# A minibinder for an Aspergillus aldehyde dehydrogenase domain

The target is an aldehyde dehydrogenase domain-containing protein from Aspergillus udagawae.

Target sequence: MMGGQIPELQFSSLETISACISTTRKSFLEHRSRDVEFRLVQLRKLYWAVKDHEEDIVRACALDLNKPRFETEIAESGWLLNDIVFTTRNLHKRVKDEKADPLGCVLVIGTSNFPFQLSLGPVIGAIAAGNTVVIKPSENAPNSAVVIQKICEASLDPLCYSVVQGGVAETQALLAERWDKIFFTGGTNVGRIT

Starting binder sequence: DDDDDDNVQTFIVLLGAGPLGFVQFTARVEIDGDDITVTIEDIETPPNEDLLEEHEEVVKENEDEIKEELKELASYLKAN

Folding the sequences together gives this model.
């Protein structure tokens, strides 16, 4: 990224949203995300994309949240890197020990206060479980939303993992569809640690 | 064919906690015509099990707000 420049957030068209949903559902039904080696490759690629884009993550959090580098390294990028390592190291055990019903296609509705942890954190778990995912980062952290998409596009299989950008109208279009699980971040007071 | 299952949406709710990660729980949202019912279910046990009581307190303190947010979110399905 030249000089730390982050492009302006552009919302996805409803046509793009519909295509993303259809593609990620088809990929799940075809078992594209199920193979353990596929999941391991996705997790490894995501790890390096997060690590390689750490300067973008720090800059996005500074712009969106006035968050200092140290806080971002601990609670966002570093947190994700640690969770990916833990998940990768334990994947074979999890697959053997889980009496998992495959969940299917999962929606992640991201938030603005910990935009990377809370948008990508659920994705790590979904990859490990063999799910496909559509991610909608919060438009209220617009620089972070752009960087989240860049990280995903640099690392993850676009047929299994898609990013959709938008606000209320786009969220309504996503929620008009049936999802096996929806990750949602709520509560305005919980981010305070006392 | 189970119509009740078709009108149910499970949300996994995350409440941010910063460096400590997040508080996670499941909420079941049932949509029956104009009625939206939200039931808060399992609280995910954190990796450090000593924190579970703190997580339960956070969920309890935010329960009413979270239910209202989920009802509002689910109402968007009716607007479409």
């Amino acid at each position: 990224m030249m000089g730390g420049q982050i492009p302006e957030l552009q919302f996805s068209s409803l046509e793009t949203i519909s295509a993303c949903i259809s593609t990620t559902r088809k990929s799940f039904l075809e078992h594209r995300s199920r193979d353990v080696e596929f999941r391991l490759v996705q997790l490894r690629k995501l790890y390096w994309a997060v690590k390689d884009h750490e300067e973008d993550i720090v800059r996005a959090c500074a712009l969106d949240l006035n968050k200092p580098r140290f806080e971002t390294e601990i609670a966002e990028s570093g947190w994700l890197l640690n969770d990916i390592v833990f998940t990768t190291r334990n994947l074979h055990k999890r697959v053997k020990d889980e009496k998992a019903d495959p969940l299917g296609c999962v929606l992640v509705i991201g938030t603005s206060n910990f935009p990377f942890q809370l948008s990508l954190g659920p994705v790590i778990g979904a990859i490990a479980a063999g799910n496909t995912v559509v991610i909608k980062p919060s438009e209220n952290a617009p620089n972070s939303a752009v960087v989240i998409q860049k990280i995903c596009e640099a690392s993850l299989d676009p047929l299994c993992y898609s990013v959709v950008q938008g606000g209320v109208a786009e969220t309504q279009a996503l929620l008009a569809e049936r999802w096996d699980k929806i990750f949602f971040t709520g509560g305005t007071n919980v981010g305070r640690i006392t | 064919d189970d119509d009740d299952d078709d009108n149910v949406q499970t949300f996994i709710v995350l409440l941010g906690a910063g460096p400590l990660g997040f508080v996670q729980f499941t909420a079941r949202v049932e949509i029956d015509g104009d009625d939206i019912t939200v039931t808060i279910e399992d609280i995910e046990t954190p990796p450090n099990e000593d924190l579970l009581e703190e997580h339960e307190e956070v969920v309890k303190e935010n329960e009413d707000e979270i239910k209202e947010e989920l009802k509002e979110l689910a109402s968007y399905l009716k607007a479409n």

Every structure and every change in binding described here comes from computation, and none from measurement.

## The first strand and the helix beside it

What do L14F and G16P do together on the binder's first strand? Predicted affinity rises, and this variant becomes the baseline. F14 keeps the leucine's packing on target L118 and P122 and its backbone hydrogen bonds to F184 and G186, while also reaching F183 and T185. P16 rests on target T185, where glycine only grazed the surface. The binder shifts, its L15 losing packing and its G18 a hydrogen bond. Fuller nonpolar contact probably outweighs those losses, though neither swap can take the credit alone.

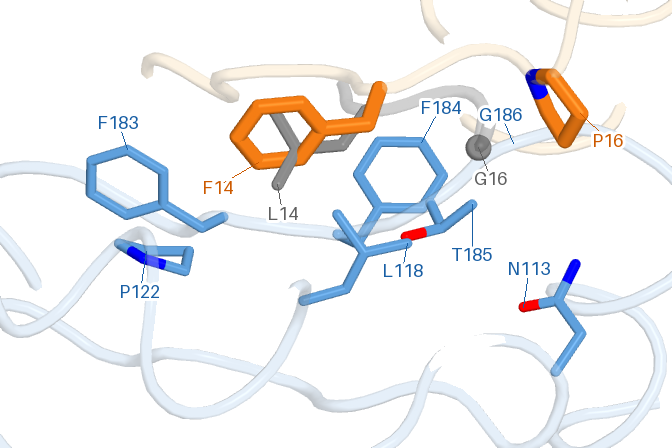
L14F and G16P, with old side chains gray, new ones orange, and target residues including L118, P122, F183 and T185 blue. Here and below, any dashes link polar atoms that lie close in one sampled model; the text goes by what most predictions agree on, which may be fewer bonds.

How about F11Y on that strand, with E69L on the second helix? The pair is predicted to destabilize the complex severely. In the baseline, F11 packs against target I182, while E69 touches target V190 and hydrogen-bonds to the G187 backbone. The variant has no reliable pose. Leucine cannot make that bond, and tyrosine brings a hydroxyl to a nonpolar contact, so either could be responsible.

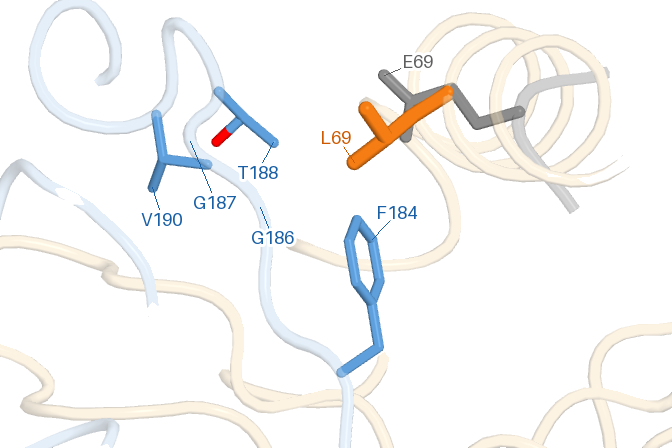
E69L near target F184, G187 and V190.

What follows from L70F alone, on the second helix? The variant is predicted to bind far more weakly. L70 lies against target F184, and with phenylalanine there, the binder cannot be placed with confidence. Both side chains are hydrophobic, which suggests a problem of size or shape.

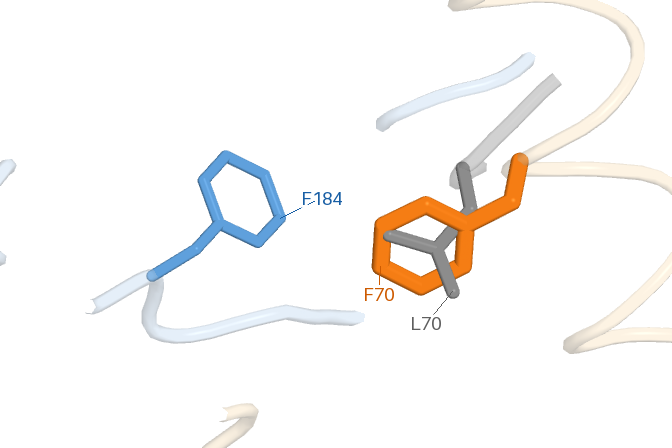
L70F beside target F184.

Back on the first strand, what does F11Q do? Predicted affinity falls steeply. The ring that covered target I182 is gone, and no dependable pose remains. A flexible, polar amide is probably a poor partner for the hydrocarbon of isoleucine.

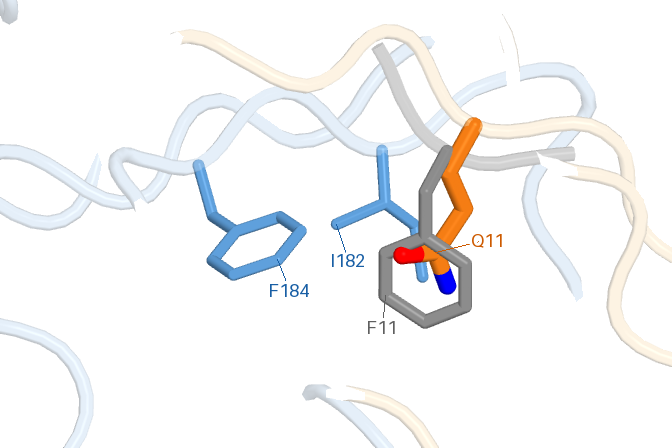
F11Q laid onto the baseline pose, with target I182 and F184.

What if Q9L on the first strand comes with L73N on the second helix? The modelled complex is greatly destabilized, and its geometry becomes uncertain. Baseline Q9 hydrogen-bonds to the backbone of target W179 and packs against W179 and I182, while binder L73 touches target F184 and I193. One swap removes a hydrogen-bonding group and the other makes a greasy contact polar, and either loss might explain the result.

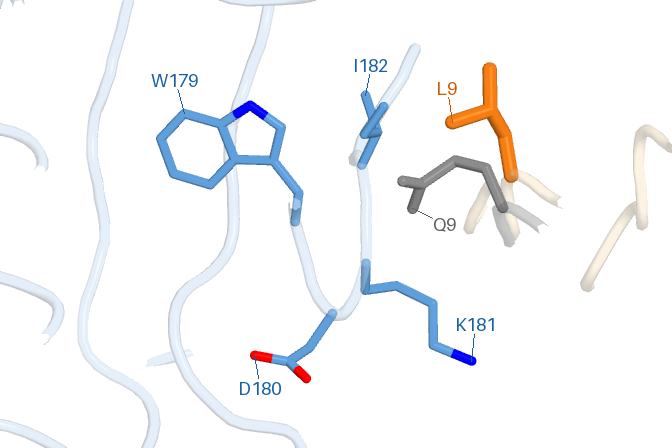
Q9L among target W179, D180, K181 and I182.

How do the first-strand swaps V13F and L15A fare? Binding is predicted to be much weaker. V13 sits against target F184, whereas L15 only brushes target G186 and G187. Phenylalanine may crowd the site, or alanine may give the binder's fold less support, but the variant offers no trustworthy pose to check.

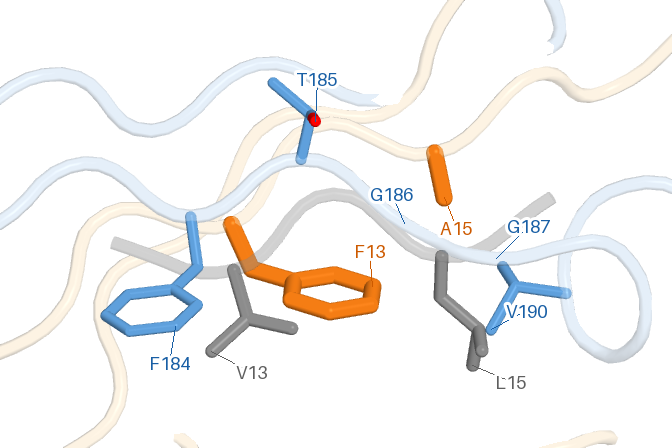
V13F and L15A near target F184, G186, G187 and V190.

And F14W on the strand, combined with E69R on the helix? Predicted affinity drops sharply, with no convincing pose. Baseline F14 fits among target L118, P122, F183 and T185, where tryptophan may be too bulky. Arginine, meanwhile, lengthens the side chain that bonds to the target's G187 backbone and reverses its charge. The two effects cannot be separated.

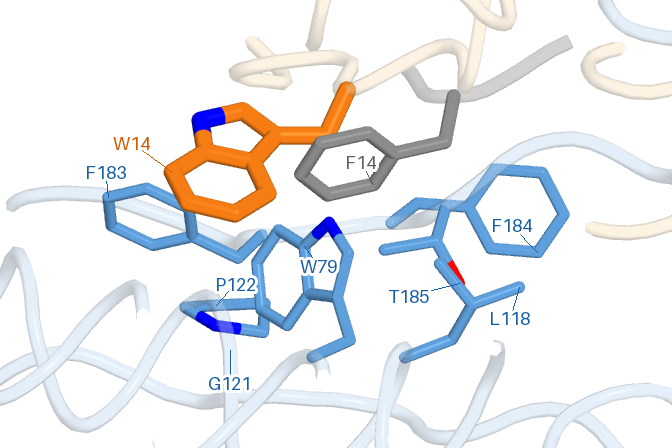
F14W with target W79, L118, P122, F183 and T185.

What happens with E69Q by itself? Predicted affinity is about unchanged, so the baseline keeps E69. Glutamine preserves the hydrogen bond to the target's G187 backbone and packs against F184 instead of V190, while binder E65 gains hydrogen bonds to target T188. The negative charge at position 69 seems dispensable when the side chain can still make that bond.

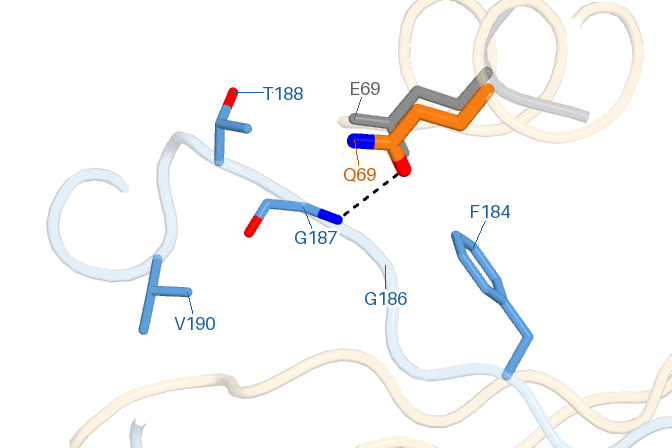
E69Q with target F184, G187, T188 and V190.

## The second strand

How does the complex respond to F22N on the binder's second strand? The swap is predicted to destabilize it. F22 packs against target F114 and L118, and asparagine trades those contacts for a hydrogen bond to target Q117. Elsewhere, binder T10 gains packing on target K181, and binder Q9 loses packing on target W179. The new bond apparently does not repay the lost hydrophobic contact.

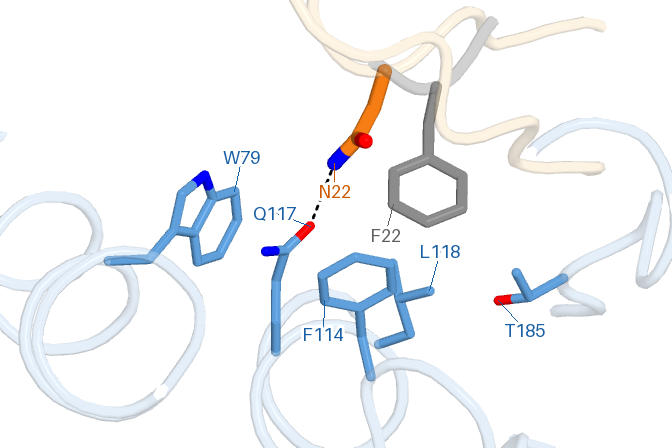
F22N near target F114, Q117 and L118.

Farther along that strand, what comes of E30D? Predicted binding stays about level, and the swap is not kept. Neither acid makes a lasting contact with the target, which probably explains why shortening the side chain matters so little. Binder T10 again picks up target K181, without evident benefit.

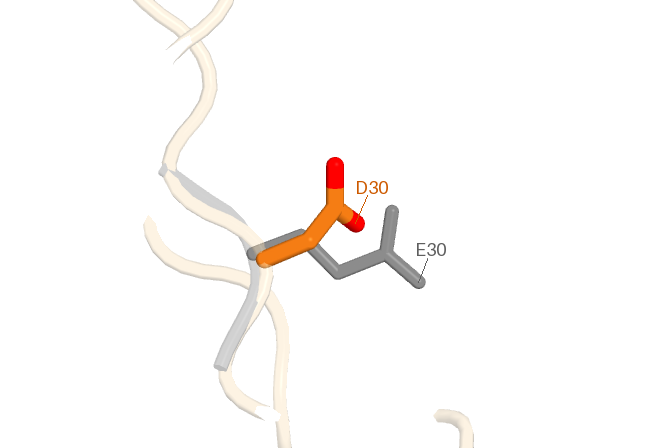
E30D, with no target residue close enough to draw.

## The second helix and the chain ends

What of L70R on the second helix, plus L77Y in the loop after it? This variant is predicted to bind far more weakly, and its placement is unresolved. The baseline leucines touch target F184 and L175, respectively. Burying a charge beside F184 is a plausible cost, but the tyrosine may contribute too.

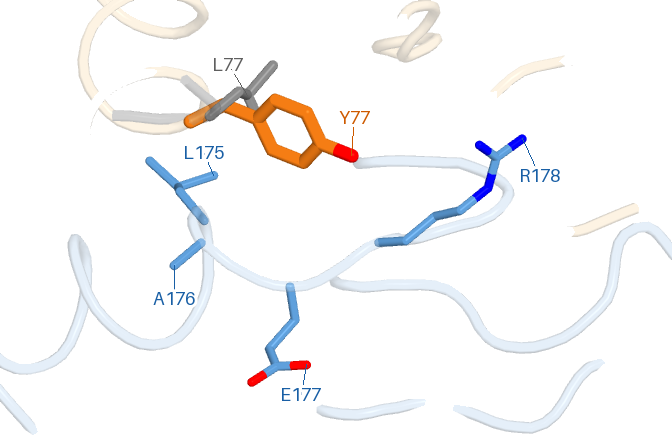
L77Y near target L175, A176, E177 and R178.

Where does Q9Y, early in the first strand, take predicted affinity? It falls a long way. Glutamine both bonds to the target's W179 backbone and packs against W179 and I182. A rigid ring probably cannot put its hydroxyl where the amide was, although there is no credible pose to confirm this.

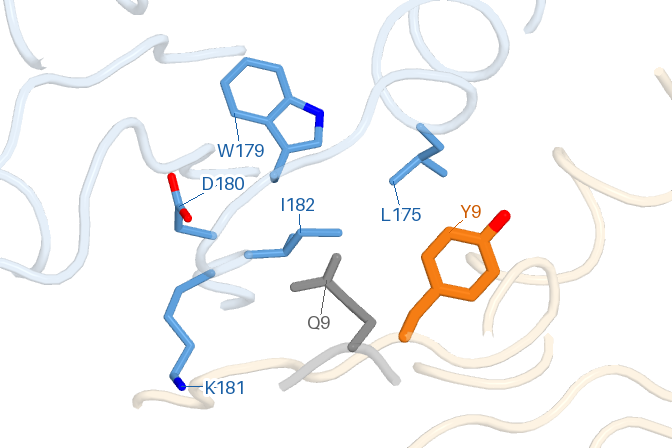
Q9Y with target L175, W179 and I182.

What do D2W and D6W bring to the first helix? They are predicted to destabilize the complex strongly. D2 has no steady partner and D6 skims target R178, while the tryptophans merely graze target A176 and L175. The pose shifts, costing binder Q9 its packing on target W179 and binder V13 its packing on target F184. The large rings seem to disturb the interface while adding little to it.

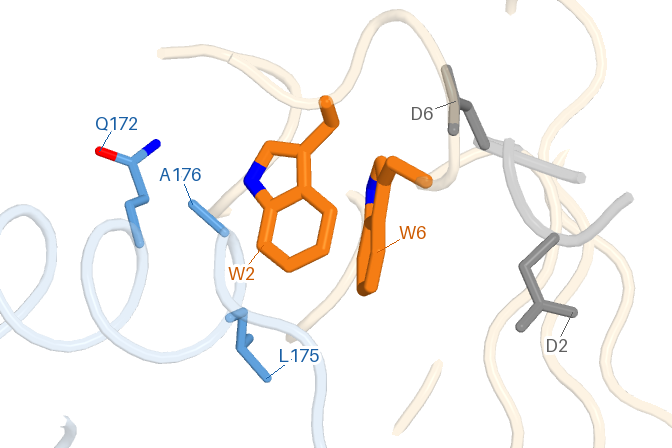
D2W and D6W near target Q172, L175 and A176, with the old binder laid onto the new pose.

What about N80W at the binder's C-terminus? Predicted affinity hardly moves, and the baseline stands. Neither residue holds a contact with the target, so the extra hydrophobic surface presumably goes unused.

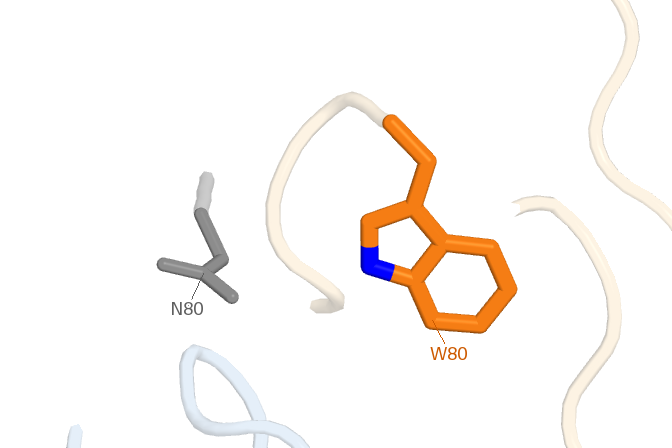
N80W, with the old binder laid onto the new pose and no target residue near enough to draw.

How does V58I on the second helix work out alongside L77F in the following loop? The variant is predicted to bind more tightly, and both swaps enter the baseline. Position 58 has no steady target contact before or after. F77 packs against target L175 as leucine did, and binder K78 now meets target A176. The larger ring may seat this loop better, but no variant isolates either swap.

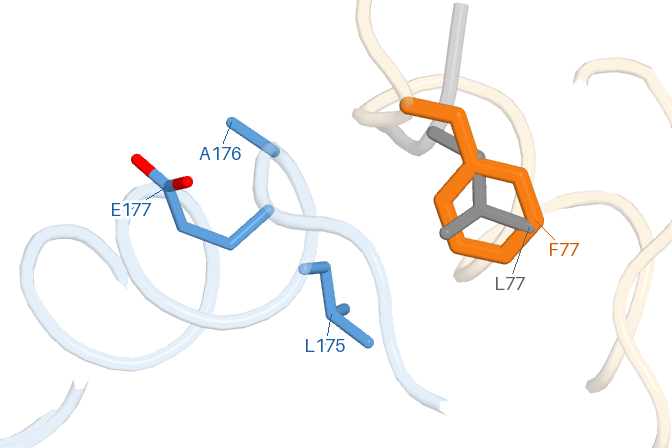
L77F beside target L175, A176 and E177.

## The strands and their flanks

On this baseline, what does F22I do in the second strand? It is predicted to stabilize the complex, and it is carried forward. Isoleucine keeps the contact with target L118 and gives up F114, which binder P16 now touches. Binder L15 regains target G186, while binder V13 loses target F184. Taken with F22N, this suggests that position 22 needs a nonpolar side chain but not a ring, and that a smaller one lets its neighbors settle.

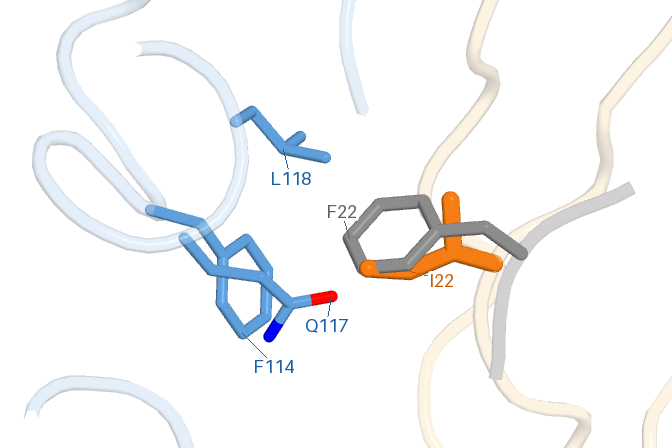
F22I with target F114, Q117 and L118.

What is the effect of F11N on the first strand? Predicted affinity falls dramatically, leaving no well-defined pose. As with glutamine, an amide replaces the ring that lay on target I182. The two single swaps point to a need for hydrophobic packing here.

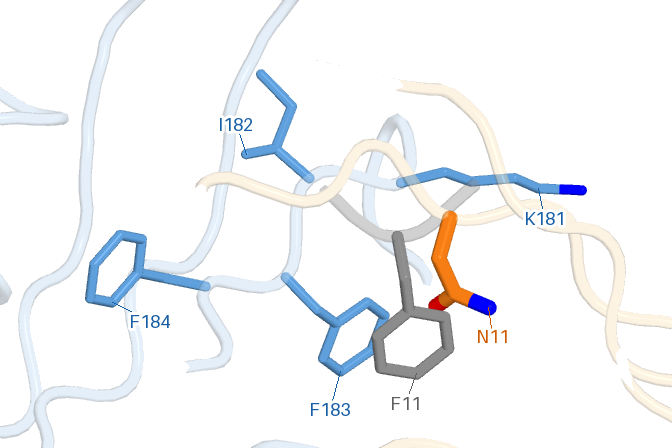
F11N near target K181, I182, F183 and F184.

And D6E, on the first helix? The complex is predicted to be about as stable as before, so D6 stays. Its backbone hydrogen bond to target R178 gives way to a glancing touch, suggesting that this peripheral bond contributes little.

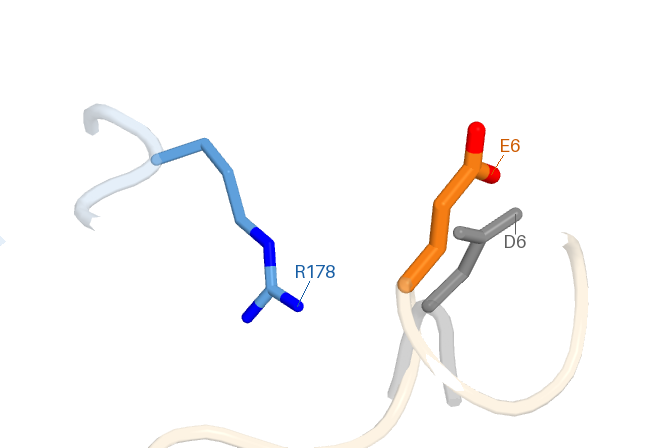
D6E beside target R178.

## The whole interface

The best design carries L14F, G16P, F22I, V58I and L77F. It has a confidently modelled interface and is predicted to bind far more tightly than the starting binder.

Final binder sequence: DDDDDDNVQTFIVFLPAGPLGIVQFTARVEIDGDDITVTIEDIETPPNEDLLEEHEEIVKENEDEIKEELKELASYFKAN

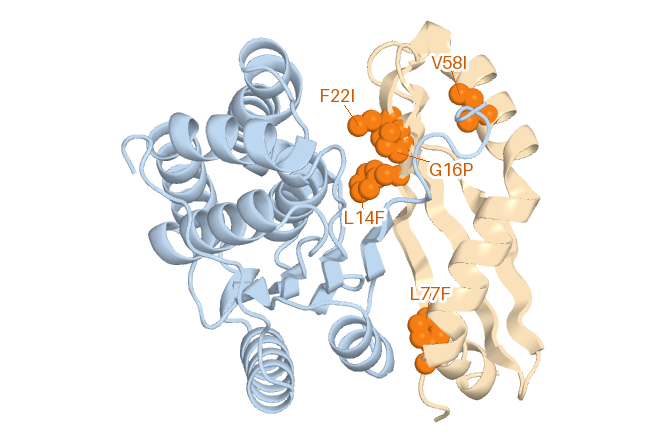
The final complex, with the target pale blue, the binder pale orange, and side chains that differ from the start as orange spheres.

The predictions favor a binder strand that pairs with the target's strand, with backbone hydrogen bonds running from binder T10, I12 and F14 to target I182, F184 and G186. Along it, they favor glutamine at 9 for the target's W179 backbone, phenylalanine at 11 against target I182, and the pair F14 and P16 over target F114, L118, P122, F183 and T185.

Around that strand, nonpolar side chains of fitting size do best: isoleucine at 22 against target L118, and leucines at 70 and 73 against target F184. Binder F77 and I58 are favored as a pair, touching target L175 and R192, respectively, in the final model. Position 69 can be glutamate or glutamine, since both bond to the target's G187 backbone.

The predictions argue against amides at binder positions 11 and 22, tyrosine at 9, phenylalanine at 70, and paired tryptophans at 2 and 6. The other damaging pairs are also best avoided, though the individual swaps in them remain untested. The swaps D6E, E30D and N80W, away from the core of the interface, make little predicted difference.